Researcher: The target is a DUF6970 domain-containing protein from Hymenobacter.

Target sequence: MKRILYFLLAGAASSLVSACDEVDIAKNTPTCIRTQTEEFARSAACTTDNRTIGASVKEYRFQGQTVYVLDQGSCISDGSAQVISENCQRLGFLGGFAGNTIINGESFDKAEYQRTIWQK

Starting nanobody: EVQLVESGGGLVQPGGSLRLSCAASGFTISDYAMSWVRQAPGKGLEWIGRIDTGGITSYNPSLQSLVTISRDNSKNTLYLQMNSLRAEDTATYYCAREFHFLNTLAYWGQGTTVTVSS

This is the structural model for those sequences.
């Protein structure tokens, strides 16, 4: 019985390569958005190359407030993009195969792109 | 107001070719990146390829020798040319549009069905 416990602790060398994903988080990013971006960067699958656009976090003006969109990138066809406030409150999701375009009762086509916070 | 309507699906023999169309309304097709996606019966969605606002195409590596994406801005229409079709290419084919500066696909057509069978 005691031999099994040491098996669980001797796991393969875990890669600590998360630093590669946090190179260019934009200046003047709210602290909670920076934290969310770092976490998203660890799980995001899509990387920008000649054929795909990678995952990103982008800033928009929408309904008189600043919002952030966590976009999974072009390699996930039915992926959704989470929309959060500058205080990191979830406002909703865009896309998916259902094709949601509405955040807080209004089409997100009305949102005005400001800048890219982070791009994978 | 935004609508995407696929057409050109049908029955085709193995080795055949087919061109699908996606008629867009409610927006100018060259202002947004557009994708083709397919779903074989009982399978998940498979991304085929994308054309960006500058007209640059990118493709799923497993399909790139079989497919070509183009658009005709004067007709506000996106196209998918498919060649050397096989039974495994039997699927419903969808076109979809991104949001501006966002890669998430949000507006989808109803799909057009392609059946490859003798």
């Amino acid at each position: 019985m005691k031999r099994i416990l040491y098996f669980l602790l001797a796991g393969a060398a875990s890669s600590l390569v998360s630093a590669c994903d946090e190179v260019d988080i934009a200046k003047n990013t709210p602290t909670c958005i920076r934290t969310q971006t770092e976490e998203f960067a660890r799980s995001a699958a899509c990387t920008t190359d000649n054929r795909t656009i990678g995952a990103s976090v982008k800033e928009y003006r929408f309904q008189g407030q600043t919002v952030y969109v966590l976009d999974q990138g072009s390699c996930i066809s039915d992926g959704s993009a989470q929309v959060i406030s500058e205080n990191c409150q979830r406002l909703g999701f865009l896309g998916g195969f259902a094709g949601n375009t509405i955040i807080n009762g209004e089409s997100f086509d009305k949102a005005e792109y400001q800048r890219t916070i982070w791009q994978k | 107001e935004v609508q995407l309507v696929e057409s050109g699906g049908g029955l085709v023999q193995p080795g055949g070719s087919l061109r699908l169309s996606c008629a867009a309304s409610g927006f100018t097709i060259s202002d947004y990146a557009m994708s083709w996606v397919r779903q074989a019966p009982g399978k998940g969605l498979e991304w085929i390829g994308r054309i960006d606002t500058g007209g640059i195409t990118s493709y799923n590596p497993s399909l790139q020798s079989l497919v070509t994406i183009s658009r005709d801005n004067s007709k506000n229409t996106l196209y998918l040319q498919m060649n050397s079709l096989r039974a495994e290419d039997t699927a419903t084919y969808y076109c979809a549009r991104e949001f501006h500066f966002l890669n998430t696909l949000a507006y989808w057509g109803q799909g057009t069905t392609v059946t490859v069978s003798s």

Modeller: Every structure and outcome here is computed, and none is measured.

Researcher: The first round puts aspartate in place of Phe99 in the binder's CDR3, numbering sequentially along each chain. The phenylalanine rests against target Leu94, Thr101 and Phe108. Would the variant bind more weakly than our reference, the starting design, or more strongly?

Modeller: More weakly, the predictions suggest. No reliable bound arrangement emerges. Probably a short, charged side chain is poor cover for that largely hydrophobic patch.

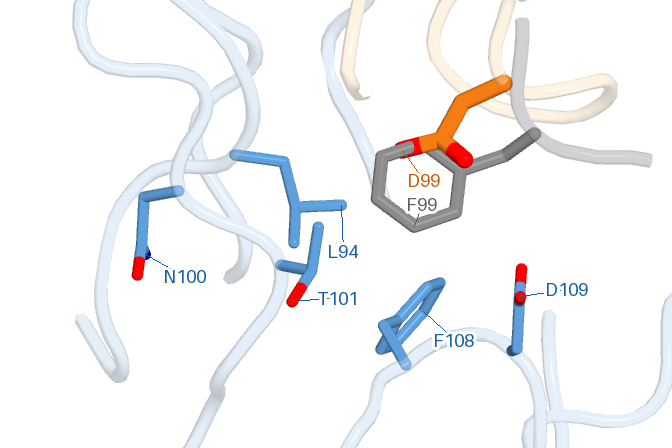
Aspartate in place of Phe99, overlaid on the reference pose near target Leu94, Thr101 and Phe108, with the old side chain gray, the new orange and target residues blue. Only one of the repeated predictions is pictured each time, with dashes for its possible hydrogen bonds; the text follows the consensus of the predictions, so the two can differ.

Researcher: Next come serine in place of Thr104 and proline in place of Ala106. The threonine hydrogen-bonds to target Asp71 and touches Ala81; the alanine grazes the target loop around Gly99. Does the pair damage binding?

Modeller: It does; predicted binding suffers. The variant's placement is uncertain. Serine removes a methyl group and proline constrains the backbone, but this round cannot separate their effects.

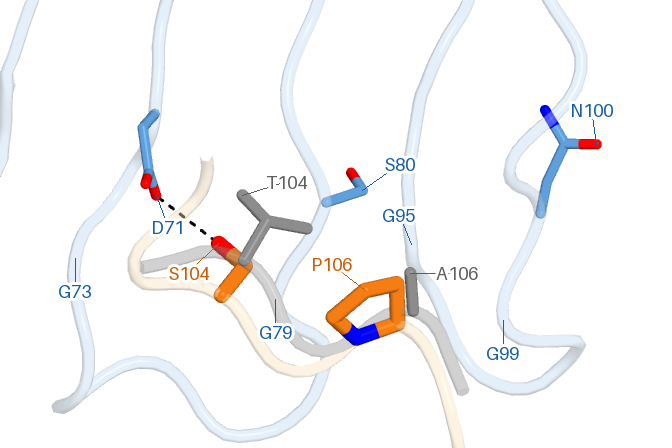
Serine in place of Thr104 and proline in place of Ala106, with target Asp71, Gly95 and Gly99.

Researcher: Binder Leu105 only brushes target Ser77, Gly95 and Gly96. Does aspartate in place of Leu105 raise, lower or preserve binding?

Modeller: It lowers predicted binding. There is no dependable pose to inspect, but even a lightly touching position may be too sheltered from water for a charge.

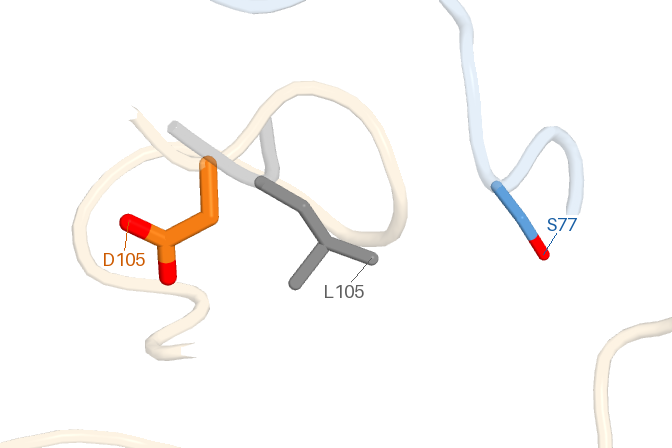
Aspartate in place of Leu105, overlaid on the reference pose beside target Ser77.

Researcher: Take glutamine in place of Phe99, whose ring meets target Leu94, Thr101 and Phe108. Weaker than the reference, or stronger?

Modeller: Weaker is the expectation, and the new contacts are unresolved. Glutamine is neutral, so aspartate's charge was probably not the whole problem. The patch seems to prefer a hydrophobic partner.

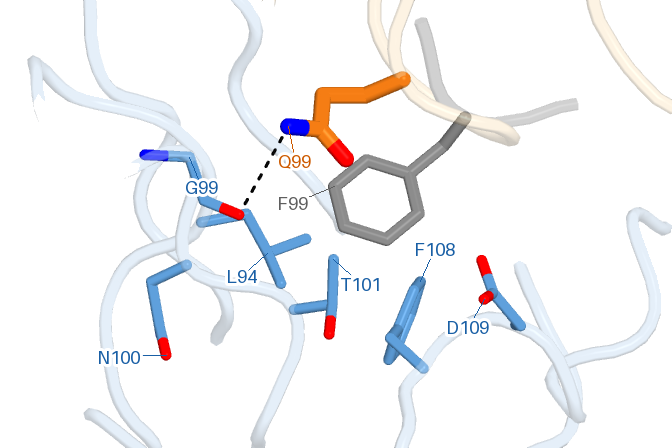
Glutamine in place of Phe99, with target Leu94, Thr101 and Phe108.

Researcher: Does leucine in place of Thr104, the binder's contact with target Asp71 and Ala81, damage binding?

Modeller: Yes, modelled binding suffers, and no convincing pose appears. Leucine has no hydroxyl to offer target Asp71, and its extra bulk may crowd the site.

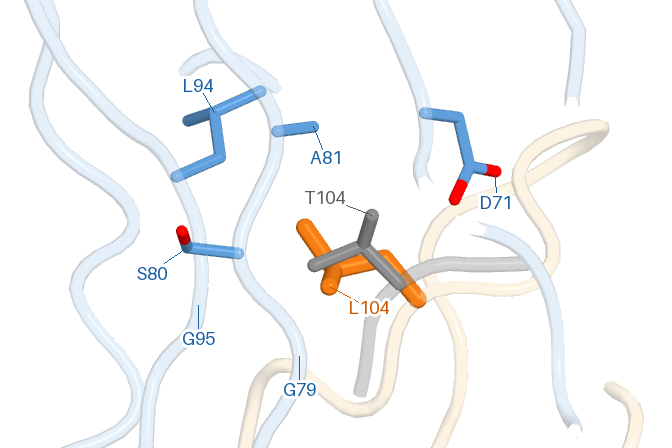
Leucine in place of Thr104, with target Asp71, Ala81 and Leu94.

Researcher: At the start of CDR3, Arg97 forms a salt bridge with target Asp109. Does leucine in place of Arg97 raise, lower or preserve binding?

Modeller: It lowers computed binding. The geometry is unsettled, but leucine cannot form a salt bridge, so losing that charge pair is the likely cost.

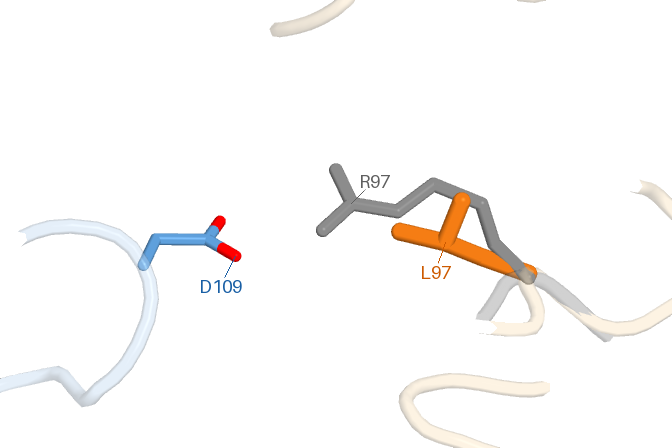
Leucine in place of Arg97, overlaid on the reference pose near target Asp109.

Researcher: Now consider serine in place of Thr104 alone, beside target Asp71 and Ala81. Would binding be weaker or stronger?

Modeller: Weaker, by prediction, with no trustworthy pose. This substitution is therefore unfavorable even without the proline. Serine keeps a hydroxyl, which suggests that threonine's methyl matters too, perhaps by filling space or orienting the hydrogen bond.

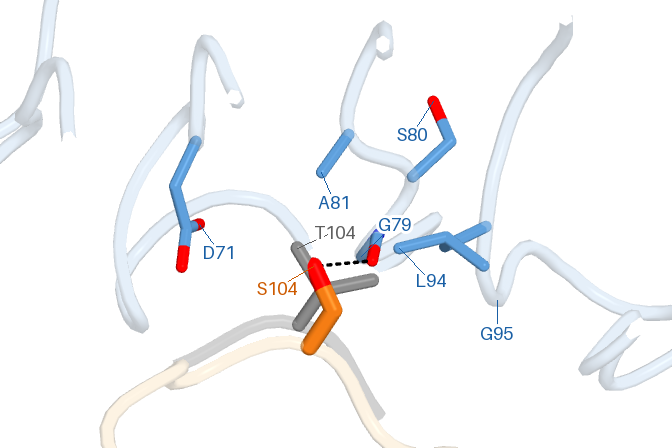
Serine in place of Thr104, with target Asp71, Ala81 and Leu94.

Researcher: Binder Asn103 lies against target Ile53, Gly73 and Ser74, and its backbone hydrogen-bonds to Asp71. Does threonine in place of Asn103 damage binding?

Modeller: It doesn't; predicted binding improves greatly, and this becomes the reference. Threonine keeps those contacts and adds hydrogen bonds to target Asp71 and the backbone of Gly73 and Ser74. Its hydroxyl, held close to the main chain, seems better placed for these partners than the longer amide.

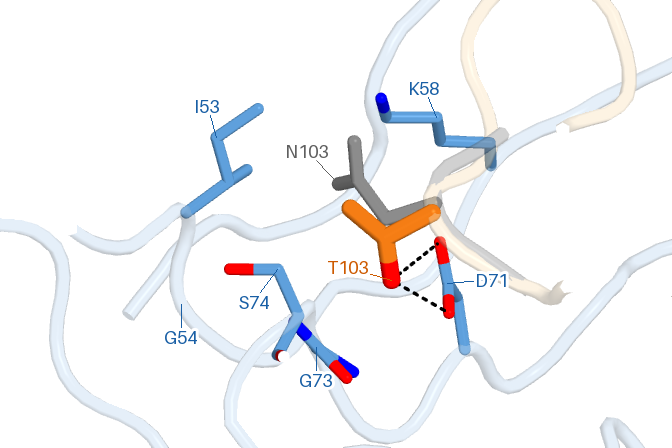
Threonine in place of Asn103, with target Ile53, Asp71, Gly73 and Ser74.

Researcher: Binder Ala106 skims target Gly95, Gly99, Asn100 and Thr101. Does glycine in place of Ala106 raise, lower or preserve binding?

Modeller: It raises modelled binding and is carried forward. Glycine makes the same faint contacts, so they don't explain the gain. Its backbone freedom might let CDR3 settle more comfortably.

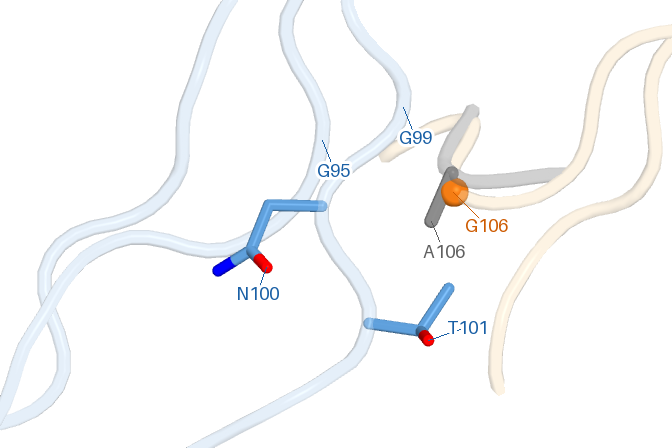
Glycine in place of Ala106, with target Gly95, Gly99, Asn100 and Thr101.

Researcher: This round combines tyrosine in place of Ser58, in CDR2, with arginine in place of His100, in CDR3. The serine touches target Arg51; the histidine's backbone hydrogen-bonds to target Tyr60. Weaker than the reference, or stronger?

Modeller: Stronger, as predicted here, and both substitutions join the reference. Tyrosine lies against target Asn50 and Arg51, arginine keeps the backbone bond, and binder Trp108 gains contact with target Ser77. The ring's broader surface may help, but neither substitution can be credited alone.

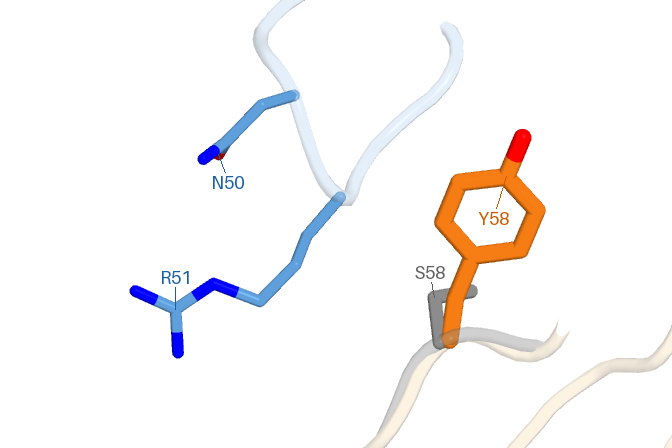
Tyrosine in place of Ser58, with target Asn50 and Arg51.

Researcher: On this reference, does alanine in place of Phe99, over target Leu94, Thr101 and Phe108, damage binding?

Modeller: It does; computed binding suffers badly. The binder cannot be placed with confidence. A lone methyl presumably leaves the patch uncovered, so along with aspartate and glutamine, this points to a need for both size and hydrophobicity.

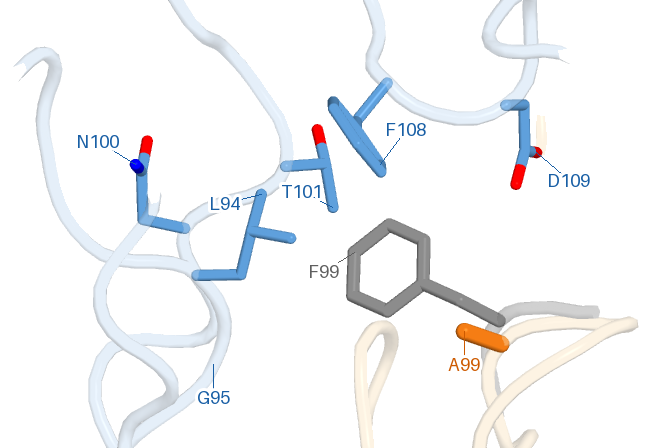
Alanine in place of Phe99, overlaid on the reference pose near target Leu94, Thr101 and Phe108.

Researcher: Tyr107, at the end of CDR3, leans on target Thr101 and Asp109 and hydrogen-bonds to the latter. Does arginine in place of Tyr107 raise, lower or preserve binding?

Modeller: It lowers predicted binding sharply. Arginine still touches target Thr101 and forms a salt bridge with Asp109, but binder Val37, Leu105 and Trp108 all lose contact with target Ser77. The ring may help seat the binder in a way that another charge pair cannot.

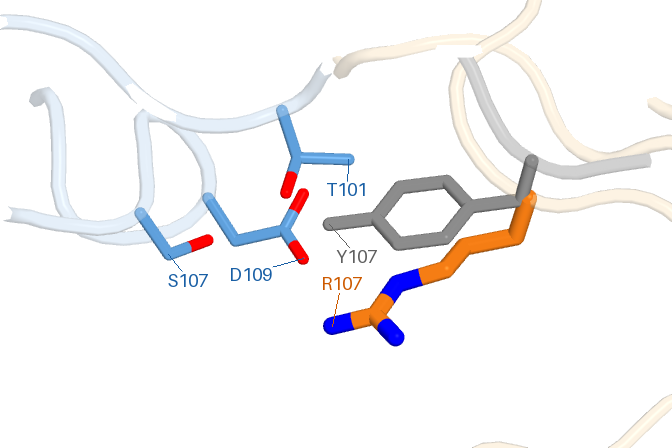
Arginine in place of Tyr107, with target Thr101, Ser107 and Asp109.

Researcher: Binder Thr103 touches target Ile53 and hydrogen-bonds to Asp71, Gly73 and Ser74. Would serine in place of Thr103 make binding weaker or stronger?

Modeller: Weaker, on the computed evidence. Serine keeps the same contacts, and binder Arg50 now presses on target Ile53. However, binder Thr104 loses a backbone bond to target Asp71, and binder Trp108 leaves target Ser77. Threonine's branch may steady the loop for its neighbors.

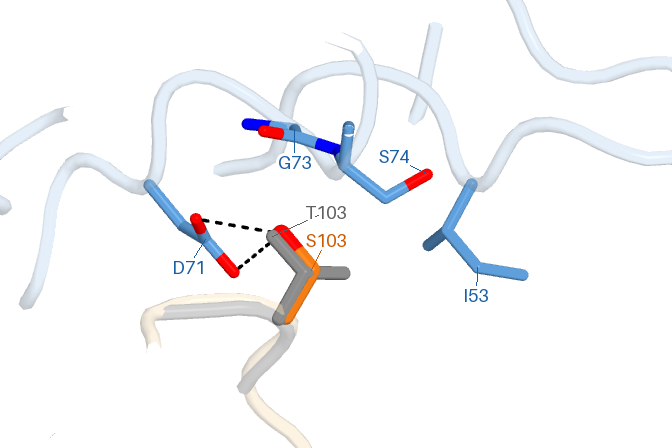
Serine in place of Thr103, with target Ile53, Asp71, Gly73 and Ser74.

Researcher: Next are leucine in place of Arg50, a CDR2 residue that hardly reaches target Ile53, and glutamine in place of Tyr107, which meets target Thr101 and Asp109. Do they damage binding?

Modeller: They do; expected binding falls steeply, leaving no credible pose. Losing the ring would fit the result for arginine at that position, but the CDR2 substitution may also contribute.

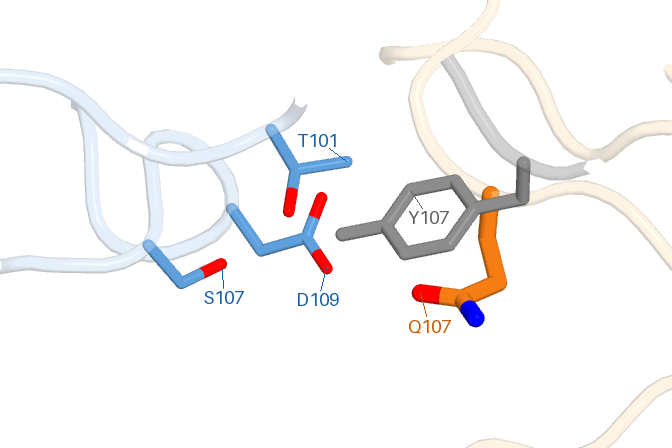
Glutamine in place of Tyr107, with target Thr101, Ser107 and Asp109.

Researcher: Consider glutamate in place of Tyr58, which covers target Asn50 and Arg51, with histidine in place of Thr103, which bonds to target Asp71, Gly73 and Ser74. Is binding raised, lowered or preserved?

Modeller: Greatly lowered, in the prediction. Glutamate merely grazes target Ile53. Histidine keeps the packing and its backbone bond but lacks threonine's side-chain hydrogen bonds, and binder Trp108 loses its bond to the backbone of target Gly96. Either substitution, or both, could be responsible.

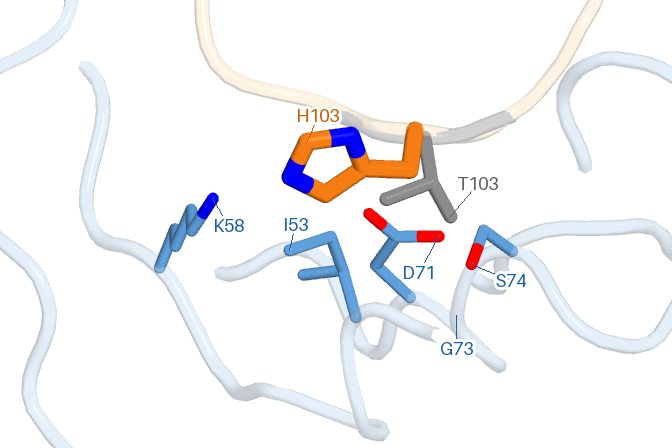
Histidine in place of Thr103, with target Ile53, Asp71, Gly73 and Ser74.

Researcher: In the reference, Thr104 bonds to target Asp71 through both backbone and side chain, and touches Ala81 and Leu94. Would valine in place of Thr104 make binding weaker or stronger?

Modeller: Weaker, as modelled. Valine sits against target Ser80, Ala81 and Leu94 but loses both hydrogen bonds. Binder Thr103 gains packing against target Asp71, while binder Val37, Leu105 and Trp108 part from target Ser77. Together with serine and leucine, this suggests the site wants both threonine's shape and its hydroxyl.

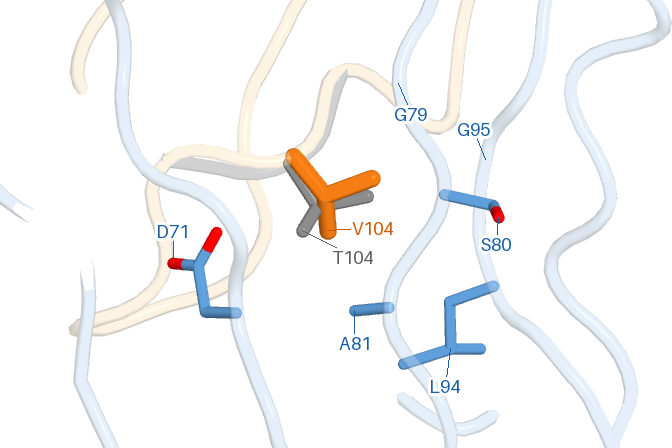
Valine in place of Thr104, with target Asp71, Ser80, Ala81 and Leu94.

Researcher: Which design ranks best overall?

Modeller: The one with tyrosine in place of Ser58, arginine in place of His100, threonine in place of Asn103 and glycine in place of Ala106. It is predicted to bind far better than the start, and its interface is modelled with confidence.

Its sequence: EVQLVESGGGLVQPGGSLRLSCAASGFTISDYAMSWVRQAPGKGLEWIGRIDTGGITYYNPSLQSLVTISRDNSKNTLYLQMNSLRAEDTATYYCAREFRFLTTLGYWGQGTTVTVSS

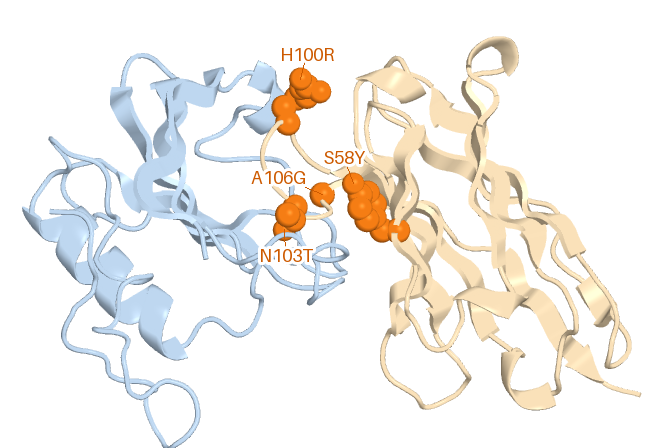
The whole final complex, with the target pale blue, the binder pale orange and the side chains that differ from the start as orange spheres.

Researcher: What does this target want from a binder?

Modeller: The predictions favor an interface carried by CDR3. Threonines at binder positions 103 and 104 offer small, branched side chains with hydroxyls for target Asp71. A large hydrophobic residue at binder position 99 covers target Leu94 and Phe108, while binder Arg97 and Tyr107 meet target Asp109 with a positive charge and a hydrogen-bonding ring. Glycine is preferred at binder position 106, and Tyr58 and Arg100 are supported only as a pair. The framework's Leu45, Tyr94 and Trp108 contact target Phe97, though no round tests them.

The predictions argue against shrinking the binder's Phe99 or making it polar, removing the charge at 97, placing an acid at 105, trading the ring at 107 for a flexible polar side chain, or replacing either threonine, even with serine.